# Fitting a nanobody to the carrier domain of squalestatin tetraketide synthase

A leucine in a loop, just past the end of a helix, is the most distinctive residue of this site on the carrier domain of squalestatin tetraketide synthase from Phoma sp. Methionine, phenylalanine and isoleucine lie beside it in the chain, making a short hydrophobic stretch.

Target sequence: EAIDVVGRAITAKLATMFLIAAESIIASKSLSEYGVDSLVAVELRNWLAAQLSSDVSVFDVTQSQSLTALATTVATKS

Starting nanobody: QVQLVESGGGLVQAGGSLRLSCAASGSSSRIYAMGWYRQAPGKQRELVAAIRSNGITNYADSVKGRFTLSRDNAKNTVYLQMNSLKPEDTAVYYCNVYAGGQYWGQGTQVTVSS

The two are predicted to dock like this:
């Protein structure tokens, strides 16, 4: 449940940052396949800390194998 | 503190063309993405086209091959060239910018008559 809520929040954030449709984001694909680079990773980490109170690192964001994996890490570190 | 100036909307016959522009100014934040959404009466706002700072461009399937988005990075301006317009393209078109936050223009009406 918490992972699902976090996953939807991250999906919405990425859709906003990339200006793409949220439904085009597939949870099992890697973030690098969506073009998450170091600039995006830093902004996403900062947003996760501020909005979800999650103490993830930029490396946690960039090394996640999927959106689902990132959501799990974010939920664990909140 | 991003200000958006939209222009280029109007009335055009089916098969015609319009060019929208959106200039962003006043930002102290890095502009990451710029693009266009549209909303027809009674419908939800939908993505039309967007371009990211790294050049990746996305288009809605309904406009691919007819609309072209381009960006002038020196002016922080995007242009939407809309060709082969159809009545279903009728909508208010909104500029949308992501720059440390999401900013929307006031909207410009595009009306395509049959």
């Amino acid at each position: 449940e918490a992972i699902d809520v976090v996953g939807r929040a991250i999906t919405a954030k990425l859709a906003t940052m990339f200006l793409i449709a949220a439904e085009s984001i597939i949870a099992s694909k890697s973030l690098s396949e969506y073009g998450v680079d170091s600039l995006v990773a830093v902004e996403l980490r900062n947003w996760l800390a501020a909005q979800l109170s999650s103490d993830v690192s930029v490396f946690d964001v960039t090394q996640s194998q999927s959106l689902t994996a990132l959501a799990t890490t974010v939920a664990t570190k909140s | 503190q991003v200000q958006l100036v939209e222009s280029g909307g109007g009335l055009v016959q089916a098969g015609g063309s319009l060019r929208l522009s959106c200039a962003a100014s006043g930002s102290s934040s890095r502009i990451y993405a710029m693009g266009w959404y549209r909303q027809a009466p009674g419908k939800q706002r939908e993505l039309v086209a967007a371009i990211r700072s790294n050049g990746i461009t996305n288009y809605a399937d309904s406009v691919k091959g007819r609309f072209t988005l381009s960006r002038d990075n020196a002016k922080n301006t995007v242009y939407l060239q809309m060709n082969s317009l159809k009545p279903e393209d009728t909508a208010v078109y909104y500029c949308n910018v992501y720059a440390g936050g999401q900013y929307w223009g006031q909207g410009t009406q595009v009306t395509v008559s049959s």

All structures and binding effects described here were predicted by computer, and none was measured. A script chose the replacements, making each nanobody mutant from the best design so far. Numbering runs sequentially along each chain, without an antibody scheme. The starting nanobody could not be placed reliably on the target.

## Gly35Tyr

Gly35Tyr, in CDR1, came out behind the start in the prediction. It added a large ring where there had been no side chain, but neither design had a dependable pose, so contacts could not explain the result.

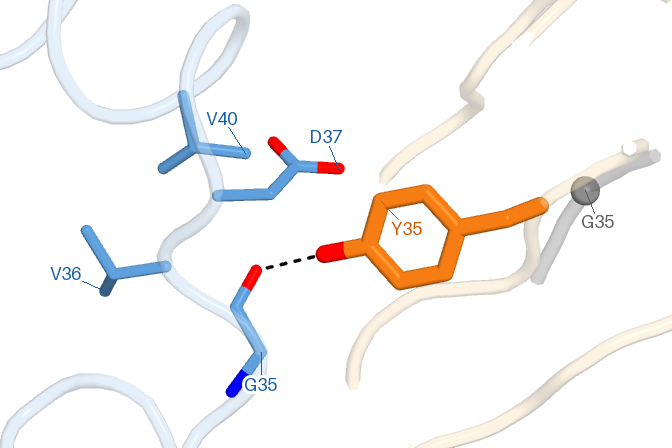
Gly35Tyr near target Gly35, Val36, Asp37 and Val40, with the old binder laid onto the new pose, the old residue gray, the new one orange and the target blue. These views use one predicted model apiece and draw its polar contacts as dashes; the text counts only contacts that most of the models share.

## Ser53Ala and Gln102Lys

With Ser53Ala in CDR2 and Gln102Lys in CDR3, the modelled interface improved greatly. A credible pose emerged, in which Lys102 lay against target Thr16 and the loop leucine, Leu19, while Ala53 had no consistent partner. Lysine's long hydrocarbon stem may have suited that surface, although neither replacement was tested alone. Both were carried forward.

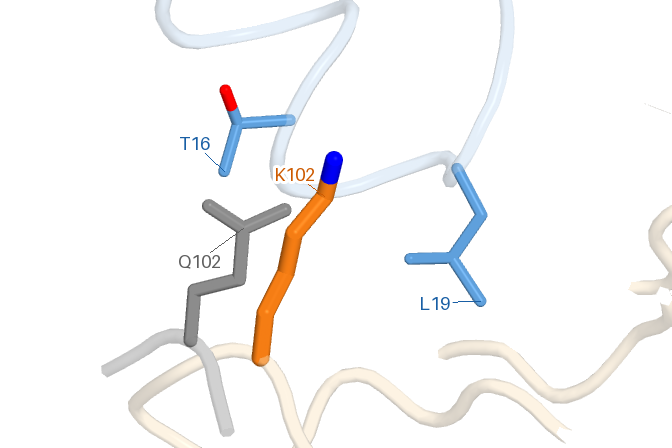
Gln102Lys beside target Thr16 and Leu19.

## Ala50Leu, Ile56Tyr and Asn58Tyr

The CDR2 mutant Ala50Leu, Ile56Tyr and Asn58Tyr fell far behind in the prediction. Leu50 rested on target Leu19, but Tyr58 lost the asparagine's contact with target Ile20, and Tyr56 gave up a glancing touch on target Tyr34 and Gly35. Binder Ala33 also left target Phe18, suggesting that the added bulk kept the surfaces from closing.

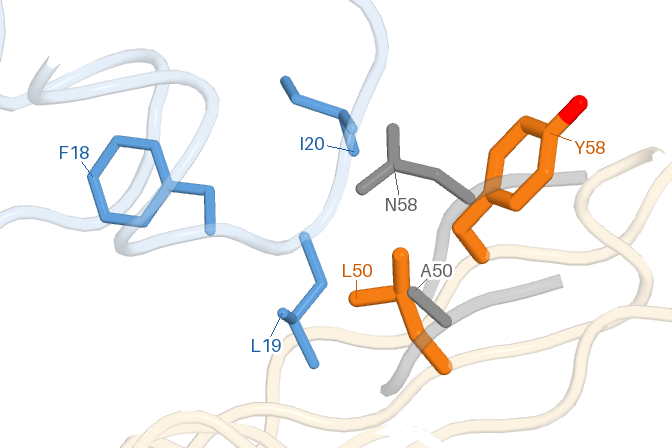
Ala50Leu and Asn58Tyr with target Phe18, Leu19 and Ile20.

## Asn96Pro

Asn96Pro, in CDR3, left the prediction essentially unchanged and was not kept. Proline met target Leu19 just as asparagine had, so the amide appeared dispensable.

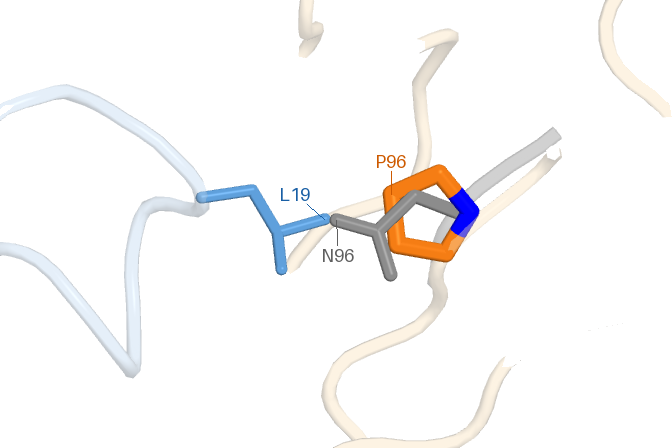
Asn96Pro next to target Leu19.

## Ala33Ser and Tyr98Ala

The modelled interface deteriorated with Ala33Ser in CDR1 and Tyr98Ala in CDR3. Tyr98 had hydrogen-bonded to target Lys13 and Glu43 while lying across Thr16, Met17, Leu19 and Glu43; alanine reached only Met17 and Leu19. Ser33 stayed on target Phe18 and Leu19 and added a hydrogen bond to the Met17 backbone, and binder Arg52 gained one to the backbone of target Gly35. These gains apparently did not make up for the tyrosine.

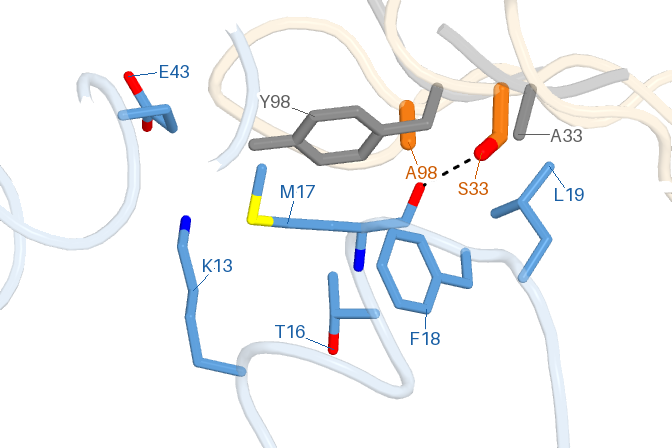
Tyr98Ala and Ala33Ser with target Lys13, Thr16, Met17, Phe18, Leu19 and Glu43.

## Ala50Tyr and Tyr98Lys

Pairing Ala50Tyr with Tyr98Lys put the mutant far behind in the prediction, with no trustworthy pose. A ring at position 50 may have crowded target Phe18 and Leu19, and lysine would have traded the Tyr98 ring for a positive charge near target Lys13.

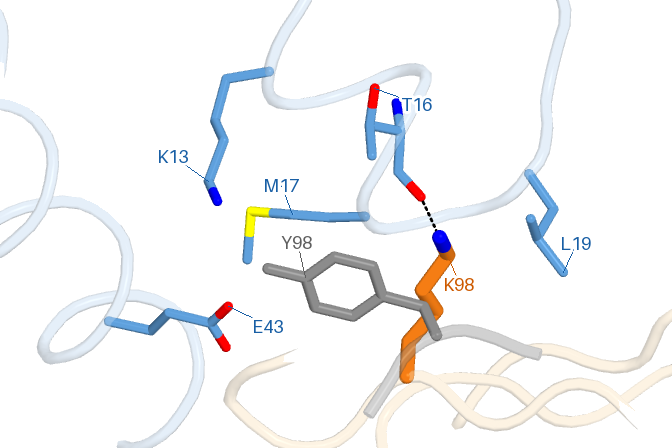
Tyr98Lys with target Lys13, Thr16, Met17, Leu19 and Glu43.

## Tyr32Phe, Tyr98Pro and Gly100Phe

Tyr32Phe in CDR1, with Tyr98Pro and Gly100Phe in CDR3, made the modelled interface deteriorate sharply. The placement became uncertain. Previously Tyr32 had leaned on target Leu39 and Gly100 had grazed target Glu43. Proline could not supply Tyr98's hydrogen bonds, and either CDR3 replacement might have reshaped the loop.

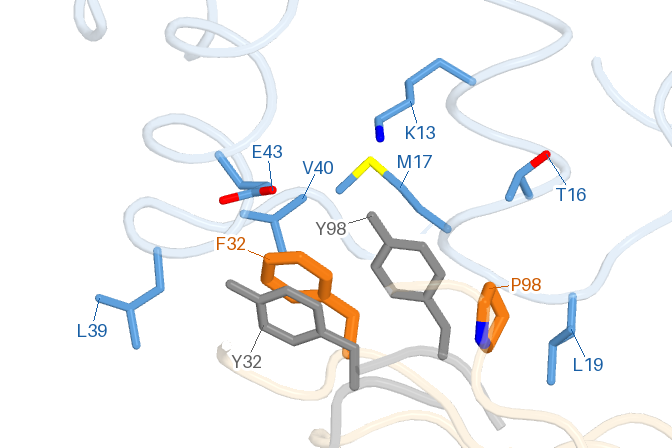
Tyr98Pro and Tyr32Phe among target residues including Lys13, Met17, Leu39 and Glu43.

## Ser29Gly, Tyr32Ile and Asn96Ile

Ser29Gly, Tyr32Ile and Asn96Ile together came out ahead in the prediction. Where Tyr32 had engaged only target Leu39, Ile32 nestled among Met17, Leu39, Val40 and Glu43. Ile96 stayed on target Leu19, and position 29 in CDR1 had no lasting contact before or after. The fit of a branched aliphatic side chain at 32 into a largely nonpolar patch was a plausible cause, though it was not isolated. All three replacements were kept.

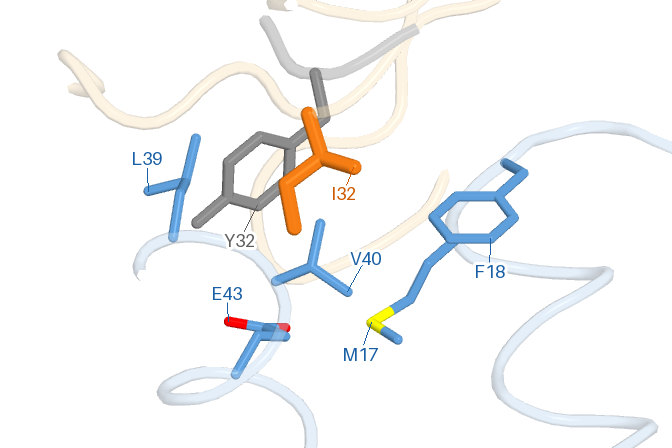
Tyr32Ile with target Met17, Phe18, Leu39, Val40 and Glu43.

## Asn54His

Asn54His, in CDR2, improved the modelled interface and joined the best design so far. The contacts did not explain why. Asparagine's hydrogen bond to the backbone of target Gly35 disappeared, histidine found no regular partner, and binder Lys102 came off target Thr16.

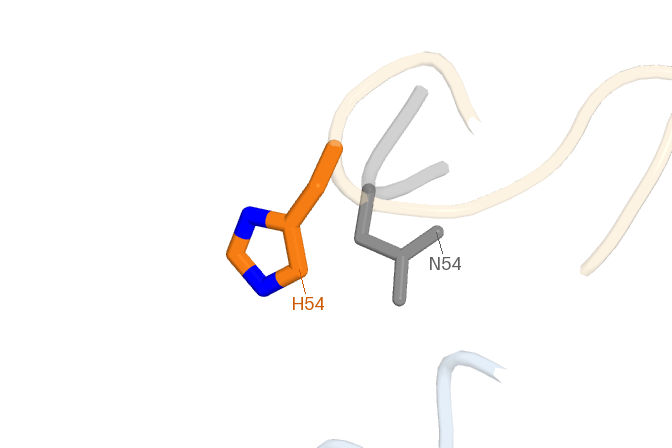
Asn54His, with the old binder laid onto the new pose and no target residue near enough to draw.

## Tyr98Met

On its own, Tyr98Met came out far behind in the prediction. Methionine still covered target Thr16, Met17 and Leu19, but lost the hydrogen bonds to Lys13 and Glu43 and the packing against Glu43. Elsewhere, binder Ile32 left target Leu39, framework Leu47 left target Ile20, and framework Tyr37 lost its hydrogen bond to the target Leu19 backbone.

A new bond from binder Asn58 to that backbone, and a salt bridge from binder Arg30 to target Asp37, did not compensate. Hydrophobic bulk alone seemed insufficient at 98, where tyrosine's ring and hydroxyl may have set the seating of the whole nanobody.

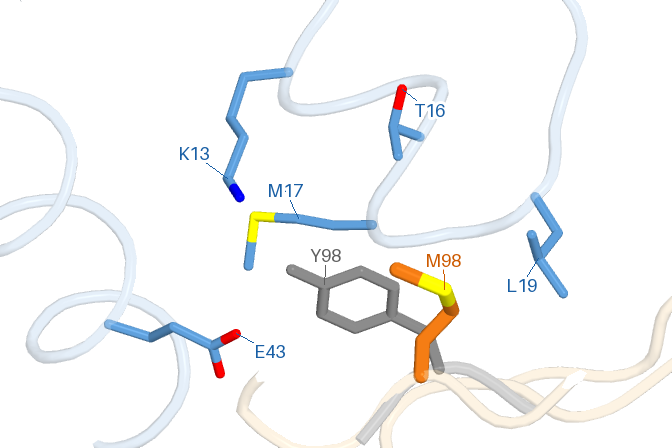
Tyr98Met with target Lys13, Thr16, Met17, Leu19 and Glu43.

## Ile32Tyr, Ala53Ser and Ile96Asn

Ile32Tyr, Ala53Ser and Ile96Asn restored three starting residues, and the modelled interface deteriorated greatly. Tyr32 gained a hydrogen bond to target Glu43 but gave up Phe18, Leu39 and Val40, all of which Ile32 reached by then. Ser53 brushed target Asp37, Asn96 remained on target Leu19, and binder Lys102 regained target Thr16. This again suggested, without proving, that nonpolar fit at 32 mattered more than an extra hydrogen bond.

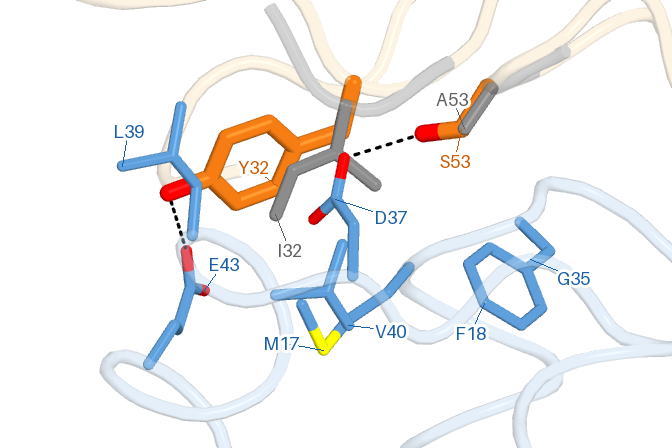
Ile32Tyr and Ala53Ser with target Met17, Phe18, Gly35, Asp37, Leu39, Val40 and Glu43.

## Ile32Asp and Ile96Lys

The prediction placed Ile32Asp with Ile96Lys far behind, and offered no reliable pose. Both replacements put charges where isoleucines had covered hydrophobic surface. Stripping water from those charges would be costly, and target Glu43 may also have repelled Asp32.

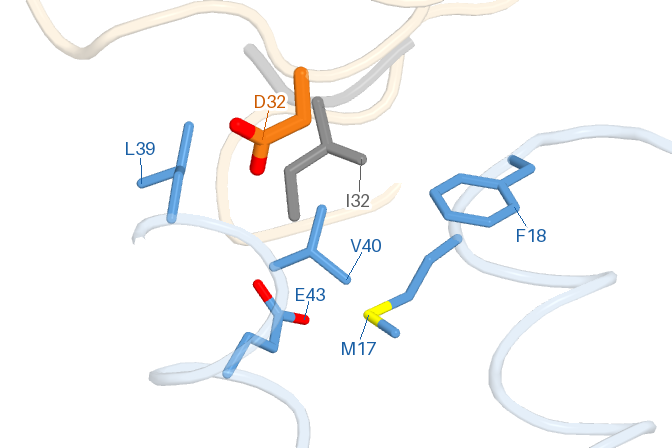
Ile32Asp laid onto the earlier pose, with target Met17, Phe18, Leu39, Val40 and Glu43.

## Ala33Phe

Ala33Phe alone caused a large deterioration of the modelled interface, leaving no convincing pose. Alanine's methyl group had sat directly against target Phe18 and Leu19. Serine had preserved those contacts earlier, so there was probably room for a small side chain but not a phenyl ring.

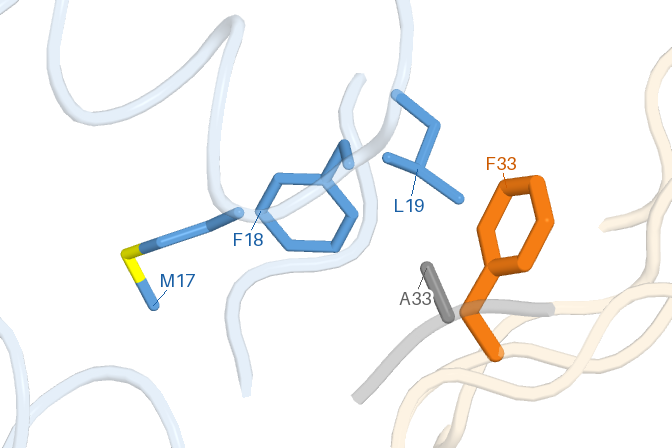
Ala33Phe beside target Met17, Phe18 and Leu19.

## Ile31Thr, Gly35Asn and Gly100Ser

The mutant carrying Ile31Thr, Gly35Asn and Gly100Ser finished far behind in the prediction and could not be placed with confidence. The original residues had only skimmed target Leu39, Leu19 and Glu43, respectively, so lost contacts explained little. The glycines may have provided clearance or backbone freedom.

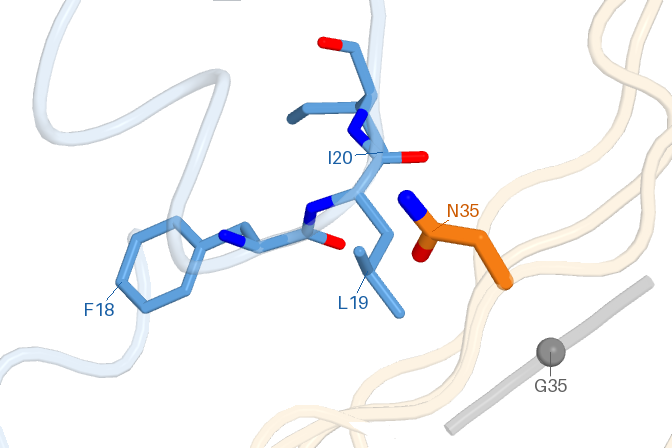
Gly35Asn laid onto the earlier pose, with target Phe18, Leu19 and Ile20.

## Ala50Asp, Tyr98Thr and Gly100Leu

With Ala50Asp, Tyr98Thr and Gly100Leu, the modelled interface deteriorated severely and the pose became doubtful. Aspartate brought a charge to where Ala50 had met target Leu19, threonine was probably too short to span target Lys13 and Glu43, and leucine added bulk near that glutamate. Any of these could have contributed.

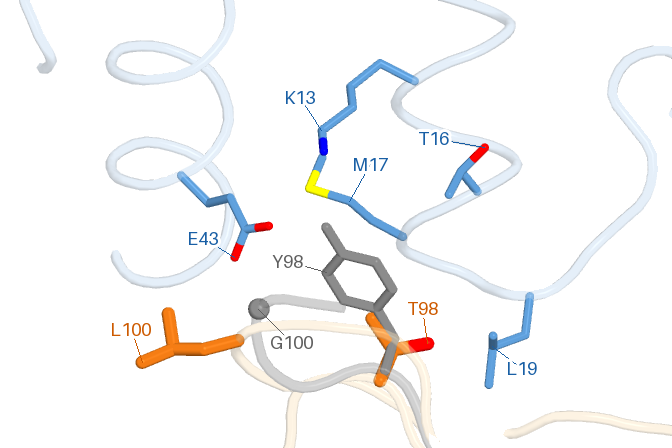
Tyr98Thr and Gly100Leu laid onto the earlier pose, with target Lys13, Thr16, Met17, Leu19 and Glu43.

## Arg52Gln, Ala53Ser and Gly100Arg

Arg52Gln, Ala53Ser and Gly100Arg came out far behind in the prediction. In CDR2, Gln52 still lay on target Phe18 but lacked arginine's hydrogen bond to the Tyr34 backbone. Ser53 and Arg100 made only marginal contacts, and binder Lys102 returned to target Thr16. The lost bond was a reasonable suspect, although Ala53Ser had also featured in an earlier large setback.

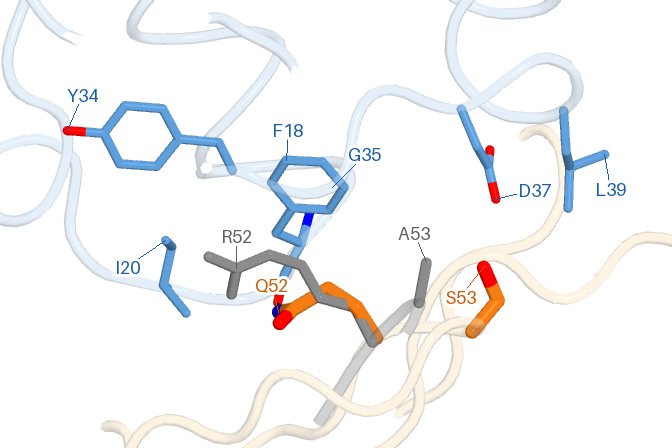
Arg52Gln and Ala53Ser with target Phe18, Ile20, Tyr34, Gly35, Asp37 and Leu39.

## Arg30Lys

The prediction was about level for Arg30Lys, in CDR1. Lysine preserved the charge and settled against target Leu39, which arginine had only brushed. The closer contact brought no evident benefit, and Arg30 stayed.

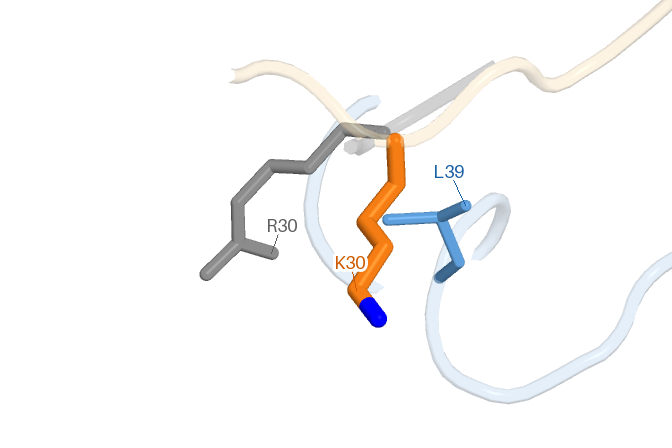
Arg30Lys next to target Leu39.

## Ile31Val and Tyr98Asn

After Ile31Val and Tyr98Asn, the modelled interface deteriorated. Asn98 touched target Leu19 and hydrogen-bonded to the Met17 backbone, but no longer reached Lys13 or Glu43. Val31 lost a faint contact with target Leu39, and binder Ile32 slipped off target Val40. The contacts left it unclear why this mutant, like the one containing Ala98, suffered less than Tyr98Met.

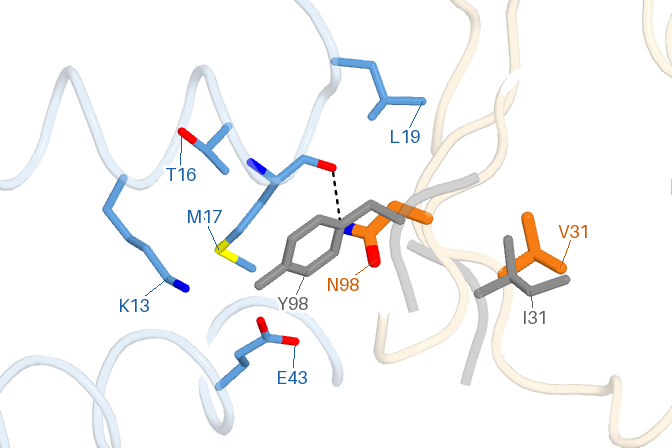
Tyr98Asn and Ile31Val with target Lys13, Thr16, Met17, Leu19 and Glu43.

## Ala33Glu, Arg52Tyr and Tyr98Trp

Combining Ala33Glu, Arg52Tyr and Tyr98Trp left the mutant far behind in the prediction, without a dependable pose. Glutamate probably brought too much size and charge against target Phe18 and Leu19, and the new rings were unlikely to reproduce the hydrogen bonds of binder Arg52 and Tyr98.

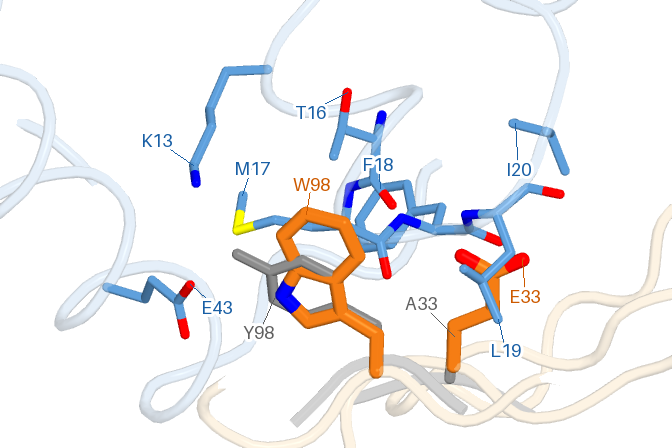
Tyr98Trp and Ala33Glu laid onto the earlier pose, among target residues including Lys13, Phe18, Leu19 and Glu43.

## The final design and what the target wants

The best design overall was the one completed by Asn54His, which also carried Ser29Gly, Tyr32Ile, Ser53Ala, Asn96Ile and Gln102Lys. It came out far ahead of the start in the prediction, with a confidently modelled interface.

Final nanobody: QVQLVESGGGLVQAGGSLRLSCAASGSSGRIIAMGWYRQAPGKQRELVAAIRAHGITNYADSVKGRFTLSRDNAKNTVYLQMNSLKPEDTAVYYCIVYAGGKYWGQGTQVTVSS

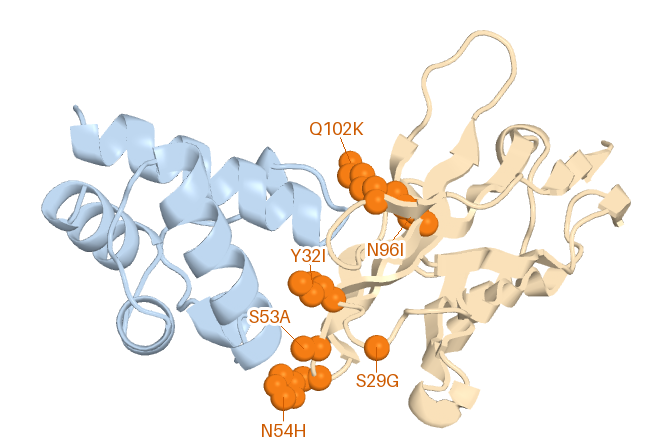
The final complex, with the target pale blue, the binder pale orange and side chains that differ from the start as orange spheres.

The predictions favored a binder that closely surrounded target Leu19, using small residues at 33 and 50 and the hydrocarbon portions of Ile96, Tyr98 and Lys102, while framework Tyr37 hydrogen-bonded to the leucine's backbone. Position 96 had some latitude, since proline and asparagine fared alike. Binder Leu47 and Asn58 covered the neighboring target Ile20.

Around that center, they favored tyrosine at 98, bonded to target Lys13 and Glu43; every mutant that replaced it fell behind. On evidence from combined replacements, they also favored a branched hydrophobic residue at 32, against target Met17, Phe18, Leu39 and Val40, and arginine at 52, lying on target Phe18 and reaching the Tyr34 backbone.

The changes to avoid, by these predictions, were bulk at binder position 33 and the loss of Tyr98. Less certainly, so were bulk at 50, charges at 32, 33, 50 or 96, and replacement of the binder's glycines at 35 and 100. New hydrogen bonds did not rescue mutants that had lost part of this central fit.